# Side-chain changes in an antibody Fv modelled against LSm6

A small protein built largely from β-strands poses an awkward chemical problem: its exposed nonpolar side chains lie among acids and bases, so a binder that covers the former must also accommodate the latter. The target here is such a protein, the eukaryotic U6 snRNA-associated Sm-like protein LSm6, and the binder is an antibody Fv. All structures are generated by a model, and all binding effects are predicted from them rather than measured.

Target sequence: MSKRTNPTDFLKNIIGKPVLVKLNTGTDFRGILTMLDGFMNIALEHSEEYEGGVLKRKYGDAFIRGNNVLYLSAQKKV

Starting design: VH: QVQLVQSGAEVKKPGASVKVSCKAFGYIFTRYYIHWVRQAPGQGLEWVGWINAKTGKTNYAQKFQGRVTMTRDTSISTAYMELSRLRSDDTAVYYCARLRTPFERRAIWGQGTMVTVSS VL: DIQMTQSPSSVSASVGDRVTIACRASESISDGLNWYQQRPGKAPQLLIYAADDLASGVPSRFSGSGSGTDFTLTINSLQPEDFATYYCQQSYSTPLTFGGGTKLEIK

Co-folded model of the target and the binder:
Amino acid sequence: MSKRTNPTDFLKNIIGKPVLVKLNTGTDFRGILTMLDGFMNIALEHSEEYEGGVLKRKYGDAFIRGNNVLYLSAQKKV
Amino acid sequence: QVQLVQSGAEVKKPGASVKVSCKAFGYIFTRYYIHWVRQAPGQGLEWVGWINAKTGKTNYAQKFQGRVTMTRDTSISTAYMELSRLRSDDTAVYYCARLRTPFERRAIWGQGTMVTVSS
Amino acid sequence: DIQMTQSPSSVSASVGDRVTIACRASESISDGLNWYQQRPGKAPQLLIYAADDLASGVPSRFSGSGSGTDFTLTINSLQPEDFATYYCQQSYSTPLTFGGGTKLEIK
């Protein structure tokens, strides 16, 4: 029996939770995940954009196209 | 395995320029920013700026605006910082670093490059 | 620019002591604060990120606390290898700024 969560179950379990989204350009976002689809399109609320590890802007609601996403990671806090 | 390796120490006269290199190993260079931080002898740390390794976009501390140029060569995974019109108070160890976002558990620093400006 | 004021500038302590170092931001930086340790002749090393999270490989005797403007690094049961200089650094906005450092010396 594997202890590893399959990718689909992981994605379902993080809706409504704080996440980090790293983009292919090196820009990071964090926020509360409200939507994630099979193309890695992502919607966040209370979102924040980071450049070089520092806050650039707070957006509130944000939509991130999946083709720009390098990875998504669960976070302890926003 | 992941490391940043910097060019060797430099001795310069006032008015000259210096260009320090920082080569990345063990990770995909274009996916992270490179920061430059300096430390004068016996002093604290001072941020010089960053460069986005993919896009080449830069952000410089106001103190260095007009004297610093940060560049990179993605084909050799190397970042550069050039400081012009050097003066004695530019004497410092210059570090390149892959500083973390609030969410990453690691920061990677180069070994530092001593730049000495003396007449 | 966000000013980071670190105190004390130096502290003398013995092995086994508990040491507390303070860092204050001139405006709220939320939890966007890092702590670094720098040994003589070496590059800084990350100790604490996001105000209170330990970096990889950092012993549990190190802890961070605070949010907003007031932050604290605590070292419990000081060890010989802990004698170094400590810097706070805000990662909330550019330009990145560091505290002035706290040199921890053996008594």

Numbering is sequential along each chain and follows no antibody convention. Each round alters the working design, the best variant so far, and is compared with it.

## 1. Heavy-chain Y33A

Heavy-chain Y33A comes out about level with the starting design in the prediction. The change cuts an aromatic side chain in CDR-H1 down to a methyl group. Neither version can be placed reliably on the target, so the tie says little about what this position needs. The starting sequence remains the working design.

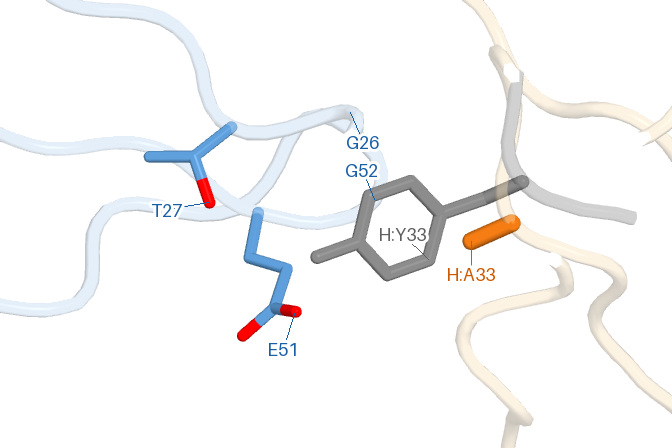
Heavy-chain Y33A with target G26, T27, E51 and G52, showing the old side chain in gray, the new one in orange and the target's residues in blue. Each close-up shows one of several predicted models, with close polar atoms joined by dashes; the text follows the consensus of the predictions, so the two can differ.

## 2. Heavy-chain L99F + P102L

Heavy-chain L99F + P102L comes out ahead in the prediction and becomes the working design. With these two CDR-H3 changes, the Fv takes up a defined position. Heavy-chain L102 lies against target L20, D28, R30 and Y50, and its backbone hydrogen-bonds to D28, while heavy-chain F99 has no consistent partner on the target.

Leucine offers a backbone NH and a flexibility that proline lacks, and phenylalanine may shape the loop from within. Because the changes arrive together, neither can be credited alone.

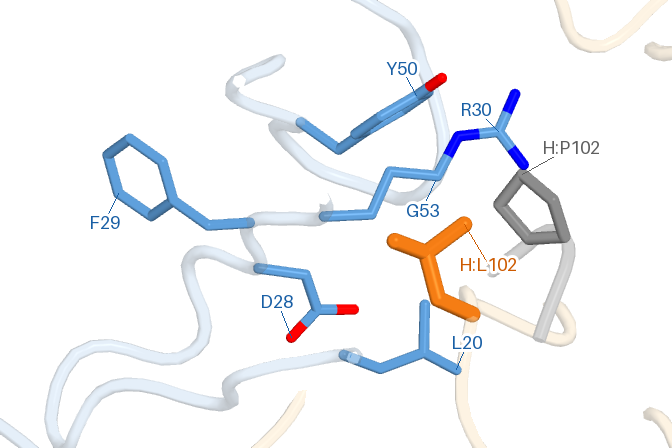
Heavy-chain P102L with target L20, D28, F29, R30, Y50 and G53.

## 3. Heavy-chain T101E

With heavy-chain T101E, the design comes out far ahead in the prediction, and the change is kept. The CDR-H3 threonine hydrogen-bonds to target D28 and rests against G53. Glutamate instead forms a salt bridge with target K22 and lies against G52, and heavy-chain R31 gains a backbone hydrogen bond to the same lysine.

The new carboxylate also sits near the negative charge of target D28. Pairing a longer, acidic side chain with K22 appears to outweigh that repulsion.

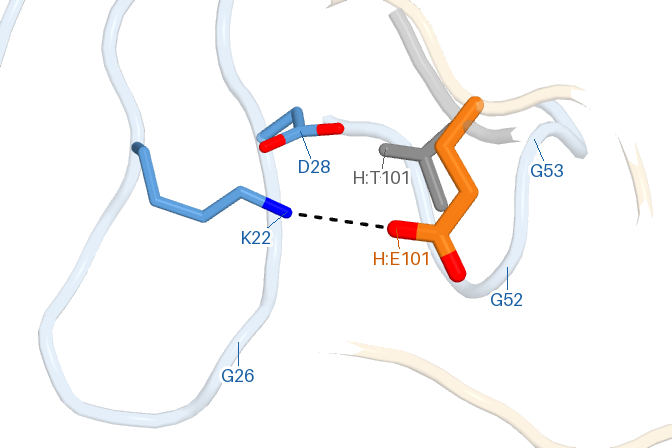
Heavy-chain T101E with target K22, G26, D28, G52 and G53.

## 4. Heavy-chain Y33V + light-chain D52P

The prediction puts heavy-chain Y33V + light-chain D52P far behind, and the pair is dropped. Valine meets target E51 and G52, as tyrosine does, and light-chain position 52 in CDR-L2 makes no lasting contact in either form.

The neighbours shift, however. Heavy-chain N52 trades its hydrogen bond to the target T25 backbone for one to E51, and heavy-chain W50 gains contact with target G52. Heavy-chain T55 leaves target T25, and heavy-chain R31 loses its bond to target K22. A smaller residue may let the interface slide, or proline may distort CDR-L2.

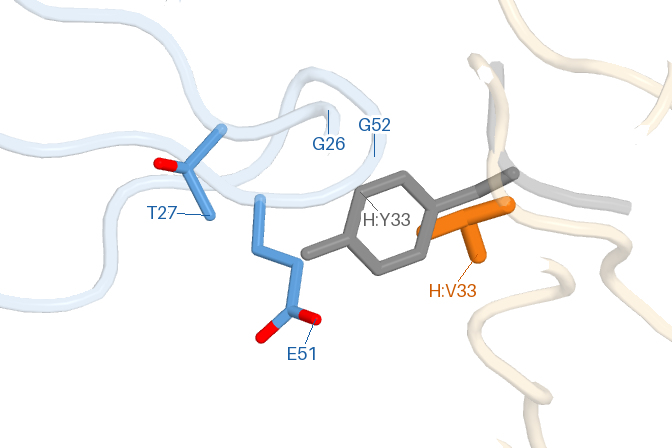
Heavy-chain Y33V with target G26, T27, E51 and G52.

## 5. Heavy-chain R100N

Heavy-chain R100N falls far behind in the prediction, so arginine stays. This CDR-H3 arginine only grazes target G52 and G53, and asparagine makes no persistent contact. The clearer losses lie elsewhere: heavy-chain R31 gives up its bond to target K22, and heavy-chain T55 and L102 part from target T25 and R30, respectively. The pattern suggests that arginine helps position the surrounding loops.

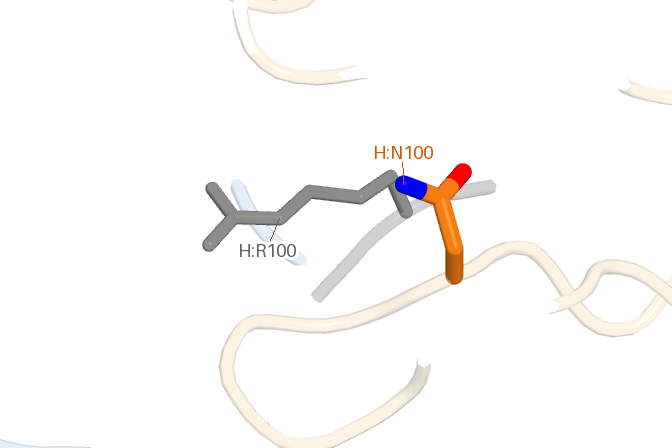
Heavy-chain R100N, with no target residue near enough to be drawn.

## 6. Light-chain D52S

Light-chain D52S leaves the prediction essentially unchanged and is not adopted. Neither aspartate nor serine engages the target consistently in these models, which may explain why one small polar residue can stand in for the other.

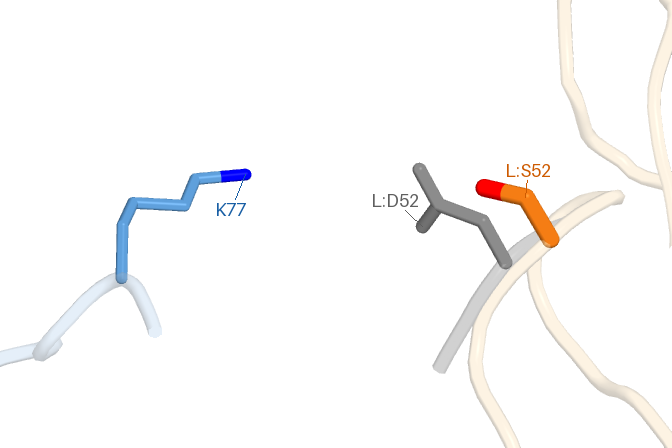
Light-chain D52S with target K77.

## 7. Heavy-chain F103Y + light-chain D52E

Heavy-chain F103Y + light-chain D52E comes out far behind in the prediction and is set aside. In the working design, heavy-chain F103 of CDR-H3 nestles among target L20, V21, K22, D28, Y71, L72 and S73, while light-chain D52 has no regular partner. The variant has no reliable placement at all.

A hydroxyl could be costly to bury in this snug, partly nonpolar patch, although the longer light-chain acid may also contribute.

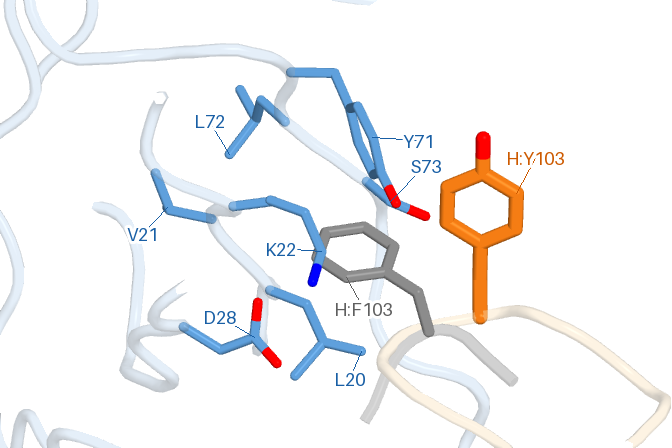
Heavy-chain F103Y with target L20, V21, K22, D28, Y71, L72 and S73.

## 8. Heavy-chain R31N

The variant carrying heavy-chain R31N comes out behind in the prediction, and the working design stands. Asparagine preserves the backbone hydrogen bond from this CDR-H1 position to target K22 but loses arginine's contact with target L70. A new bond from heavy-chain K54 to the target N24 backbone apparently does not compensate. Arginine's long aliphatic stem probably covers the leucine in a way that a short amide cannot.

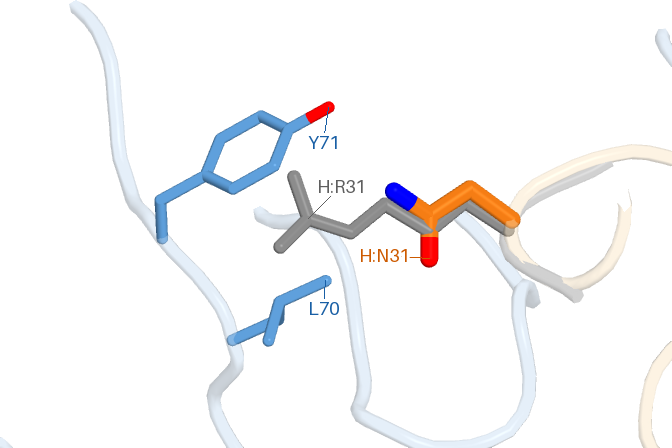
Heavy-chain R31N with target L70 and Y71.

## 9. Heavy-chain F99P

Heavy-chain F99P lands far behind in the prediction and is discarded. Phenylalanine just brushes target G52 in the working design, proline has no stable contact, and heavy-chain T55 separates from target T25. These small differences hardly explain so large a drop. Proline may restrict the backbone at the base of CDR-H3, or the loop may miss the ring's support.

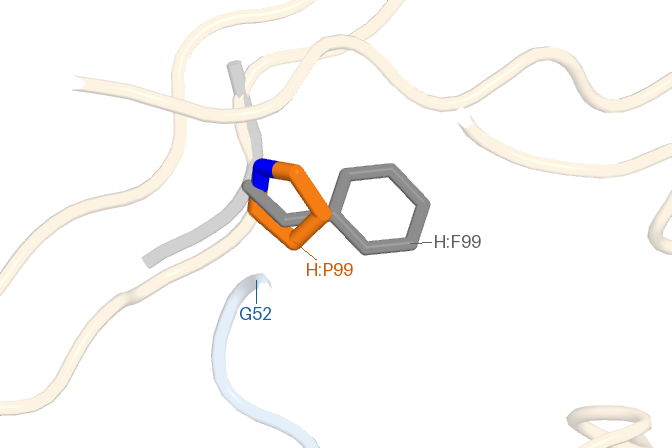
Heavy-chain F99P with target G52.

## 10. Light-chain S30E + L96V

The prediction places light-chain S30E + L96V ahead, and both changes enter the working design. In CDR-L1, serine has no settled contact, whereas glutamate forms a salt bridge with target K58, despite the nearby negative charge of target E48. In CDR-L3, valine only skims target V54, which leucine rests against, and light-chain S91 gains a backbone-to-backbone hydrogen bond with target L55.

The gain could come from the charge pair, from a smaller side chain letting the backbones approach, or from both.

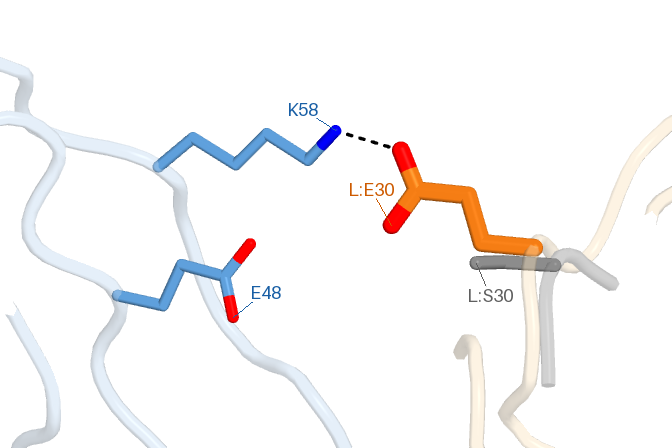
Light-chain S30E with target E48 and K58.

## 11. Heavy-chain R31M + Y33N

Heavy-chain R31M + Y33N comes out far behind in the prediction, and neither change is kept. Methionine retains both the backbone bond to target K22 and the contact with L70. Asparagine still meets target E51 and G52, and both it and heavy-chain N52 now hydrogen-bond to E51.

Meanwhile, heavy-chain K57 loses its salt bridge with target E51, though it also escapes the like charge of target K56. Exchanging an aromatic ring and a charge pair for neutral hydrogen bonds may be a poor trade, but a cost from methionine cannot be excluded.

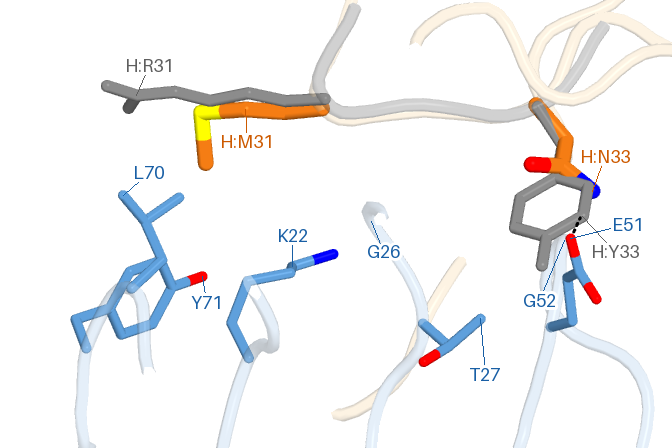
Heavy-chain R31M + Y33N with target K22, G26, T27, E51, G52, L70 and Y71.

## 12. Heavy-chain R100N

Applied to the current working design, heavy-chain R100N comes out behind in the prediction and is not retained. Both residues make only glancing contact with target G53. Further along the loop, heavy-chain L102 loses its backbone bond to target D28, and heavy-chain F103 exchanges contact with target V21 and K22 for Q75. As in round 5, the cost seems indirect, consistent with arginine helping to organize CDR-H3.

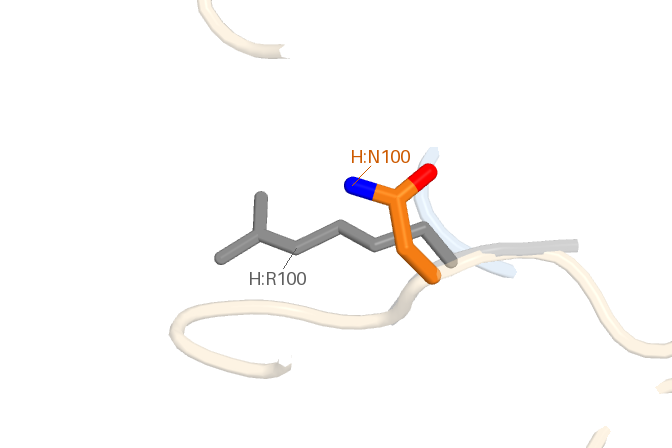
Heavy-chain R100N, with no target residue within drawing range.

## 13. Heavy-chain E101T + F103Y

With heavy-chain E101T + F103Y, the design drops far behind in the prediction, and the pair is rejected. Threonine forfeits the salt bridge with target K22 and scarcely reaches D28. Tyrosine stays against target L20, K22 and Y71 and hydrogen-bonds to Y71, but loses V21, D28 and S73. The backbone bond from heavy-chain L102 to target D28 also disappears.

Round 3 suggests that removing the glutamate is costly by itself, so tyrosine's share remains uncertain.

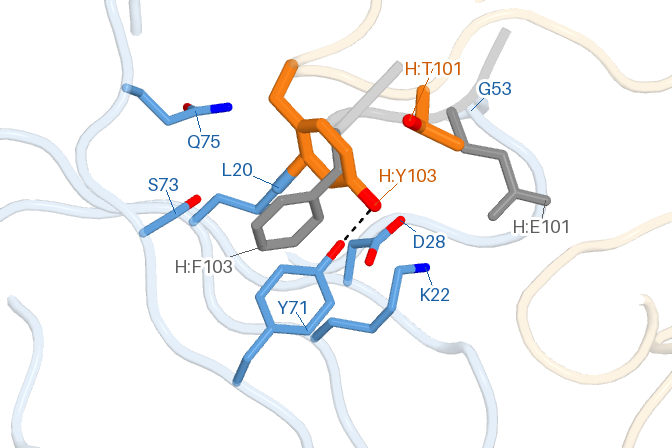
Heavy-chain E101T + F103Y with target L20, K22, D28, G53, Y71, S73 and Q75.

## 14. Heavy-chain Y33L + light-chain Y92W

Heavy-chain Y33L + light-chain Y92W trails far behind in the prediction, so both tyrosines stay. In the working design, heavy-chain Y33 covers target E51 and G52, and light-chain Y92 in CDR-L3 leans on target L55. The variant cannot be positioned with confidence, leaving no new contacts to interpret. Leucine may lack the flat face that suits a glycine-containing turn, or tryptophan may be too bulky.

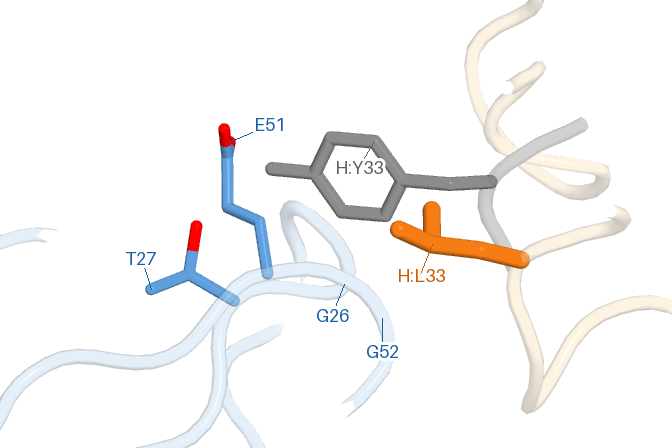
Heavy-chain Y33L with target G26, T27, E51 and G52.

## 15. Heavy-chain L102P + light-chain E30D

Heavy-chain L102P + light-chain E30D comes out roughly even in the prediction, and the working design is unchanged. Proline keeps contact with target L20, D28 and Y50 but loses R30 and the backbone bond to D28. Aspartate, like glutamate, pairs with target K58 near E48, and light-chain Y92 gains contact with that lysine.

Unless the changes offset each other, leucine and its backbone bond seem dispensable here, a further reason not to credit round 2 to heavy-chain P102L alone.

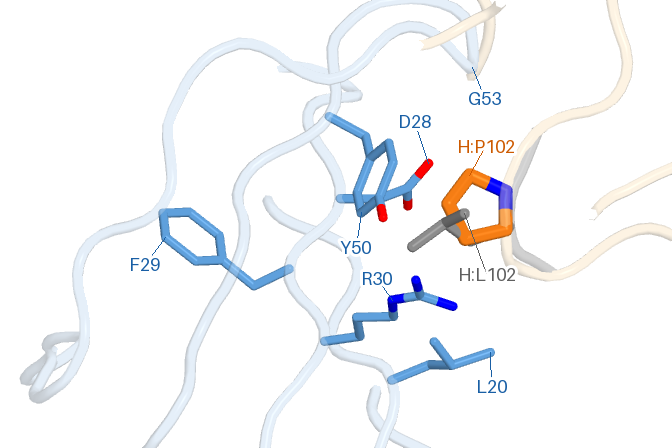
Heavy-chain L102P with target L20, D28, F29, R30, Y50 and G53.

## The resulting design and what the target favors

The best design overall carries heavy-chain L99F + T101E + P102L and light-chain S30E + L96V, and it comes out far ahead of the start in the prediction.

Final design: VH: QVQLVQSGAEVKKPGASVKVSCKAFGYIFTRYYIHWVRQAPGQGLEWVGWINAKTGKTNYAQKFQGRVTMTRDTSISTAYMELSRLRSDDTAVYYCARFRELFERRAIWGQGTMVTVSS VL: DIQMTQSPSSVSASVGDRVTIACRASESIEDGLNWYQQRPGKAPQLLIYAADDLASGVPSRFSGSGSGTDFTLTINSLQPEDFATYYCQQSYSTPVTFGGGTKLEIK

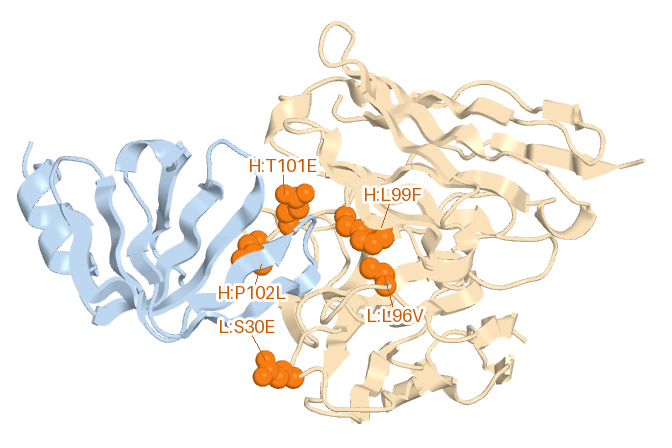
The whole final complex, with the target in pale blue, the binder in pale orange and the side chains that differ from the start as orange spheres.

The predictions favor an interface centred on CDR-H3. The clearest preference is for glutamate at heavy-chain 101, paired with target K22. Beside it, the favored arrangement has phenylalanine at heavy-chain 103 over target L20, V21 and Y71, and a nonpolar residue, leucine or possibly proline, at heavy-chain 102. Heavy-chain F99 and R100 appear to support this arrangement despite making little contact themselves.

Around that centre, the models favor a long side chain at heavy-chain 31 against target L70. On the weaker evidence of paired changes, they also favor tyrosine at heavy-chain 33 over target E51 and G52, and either acid at light-chain 30 facing target K58. The final model includes salt bridges from heavy-chain K57 to target E51 and from light-chain D52 and D53 to target K77, although serine is tolerated at light-chain 52 in an earlier design.

For predicted binding, the residues to avoid are proline at heavy-chain 99, asparagine at heavy-chain 31 or 100, and threonine at heavy-chain 101. More tentatively, the predictions disfavor adding a hydroxyl to heavy-chain F103 or removing the ring of heavy-chain Y33 once the interface has formed, even when the replacement offers a new hydrogen bond.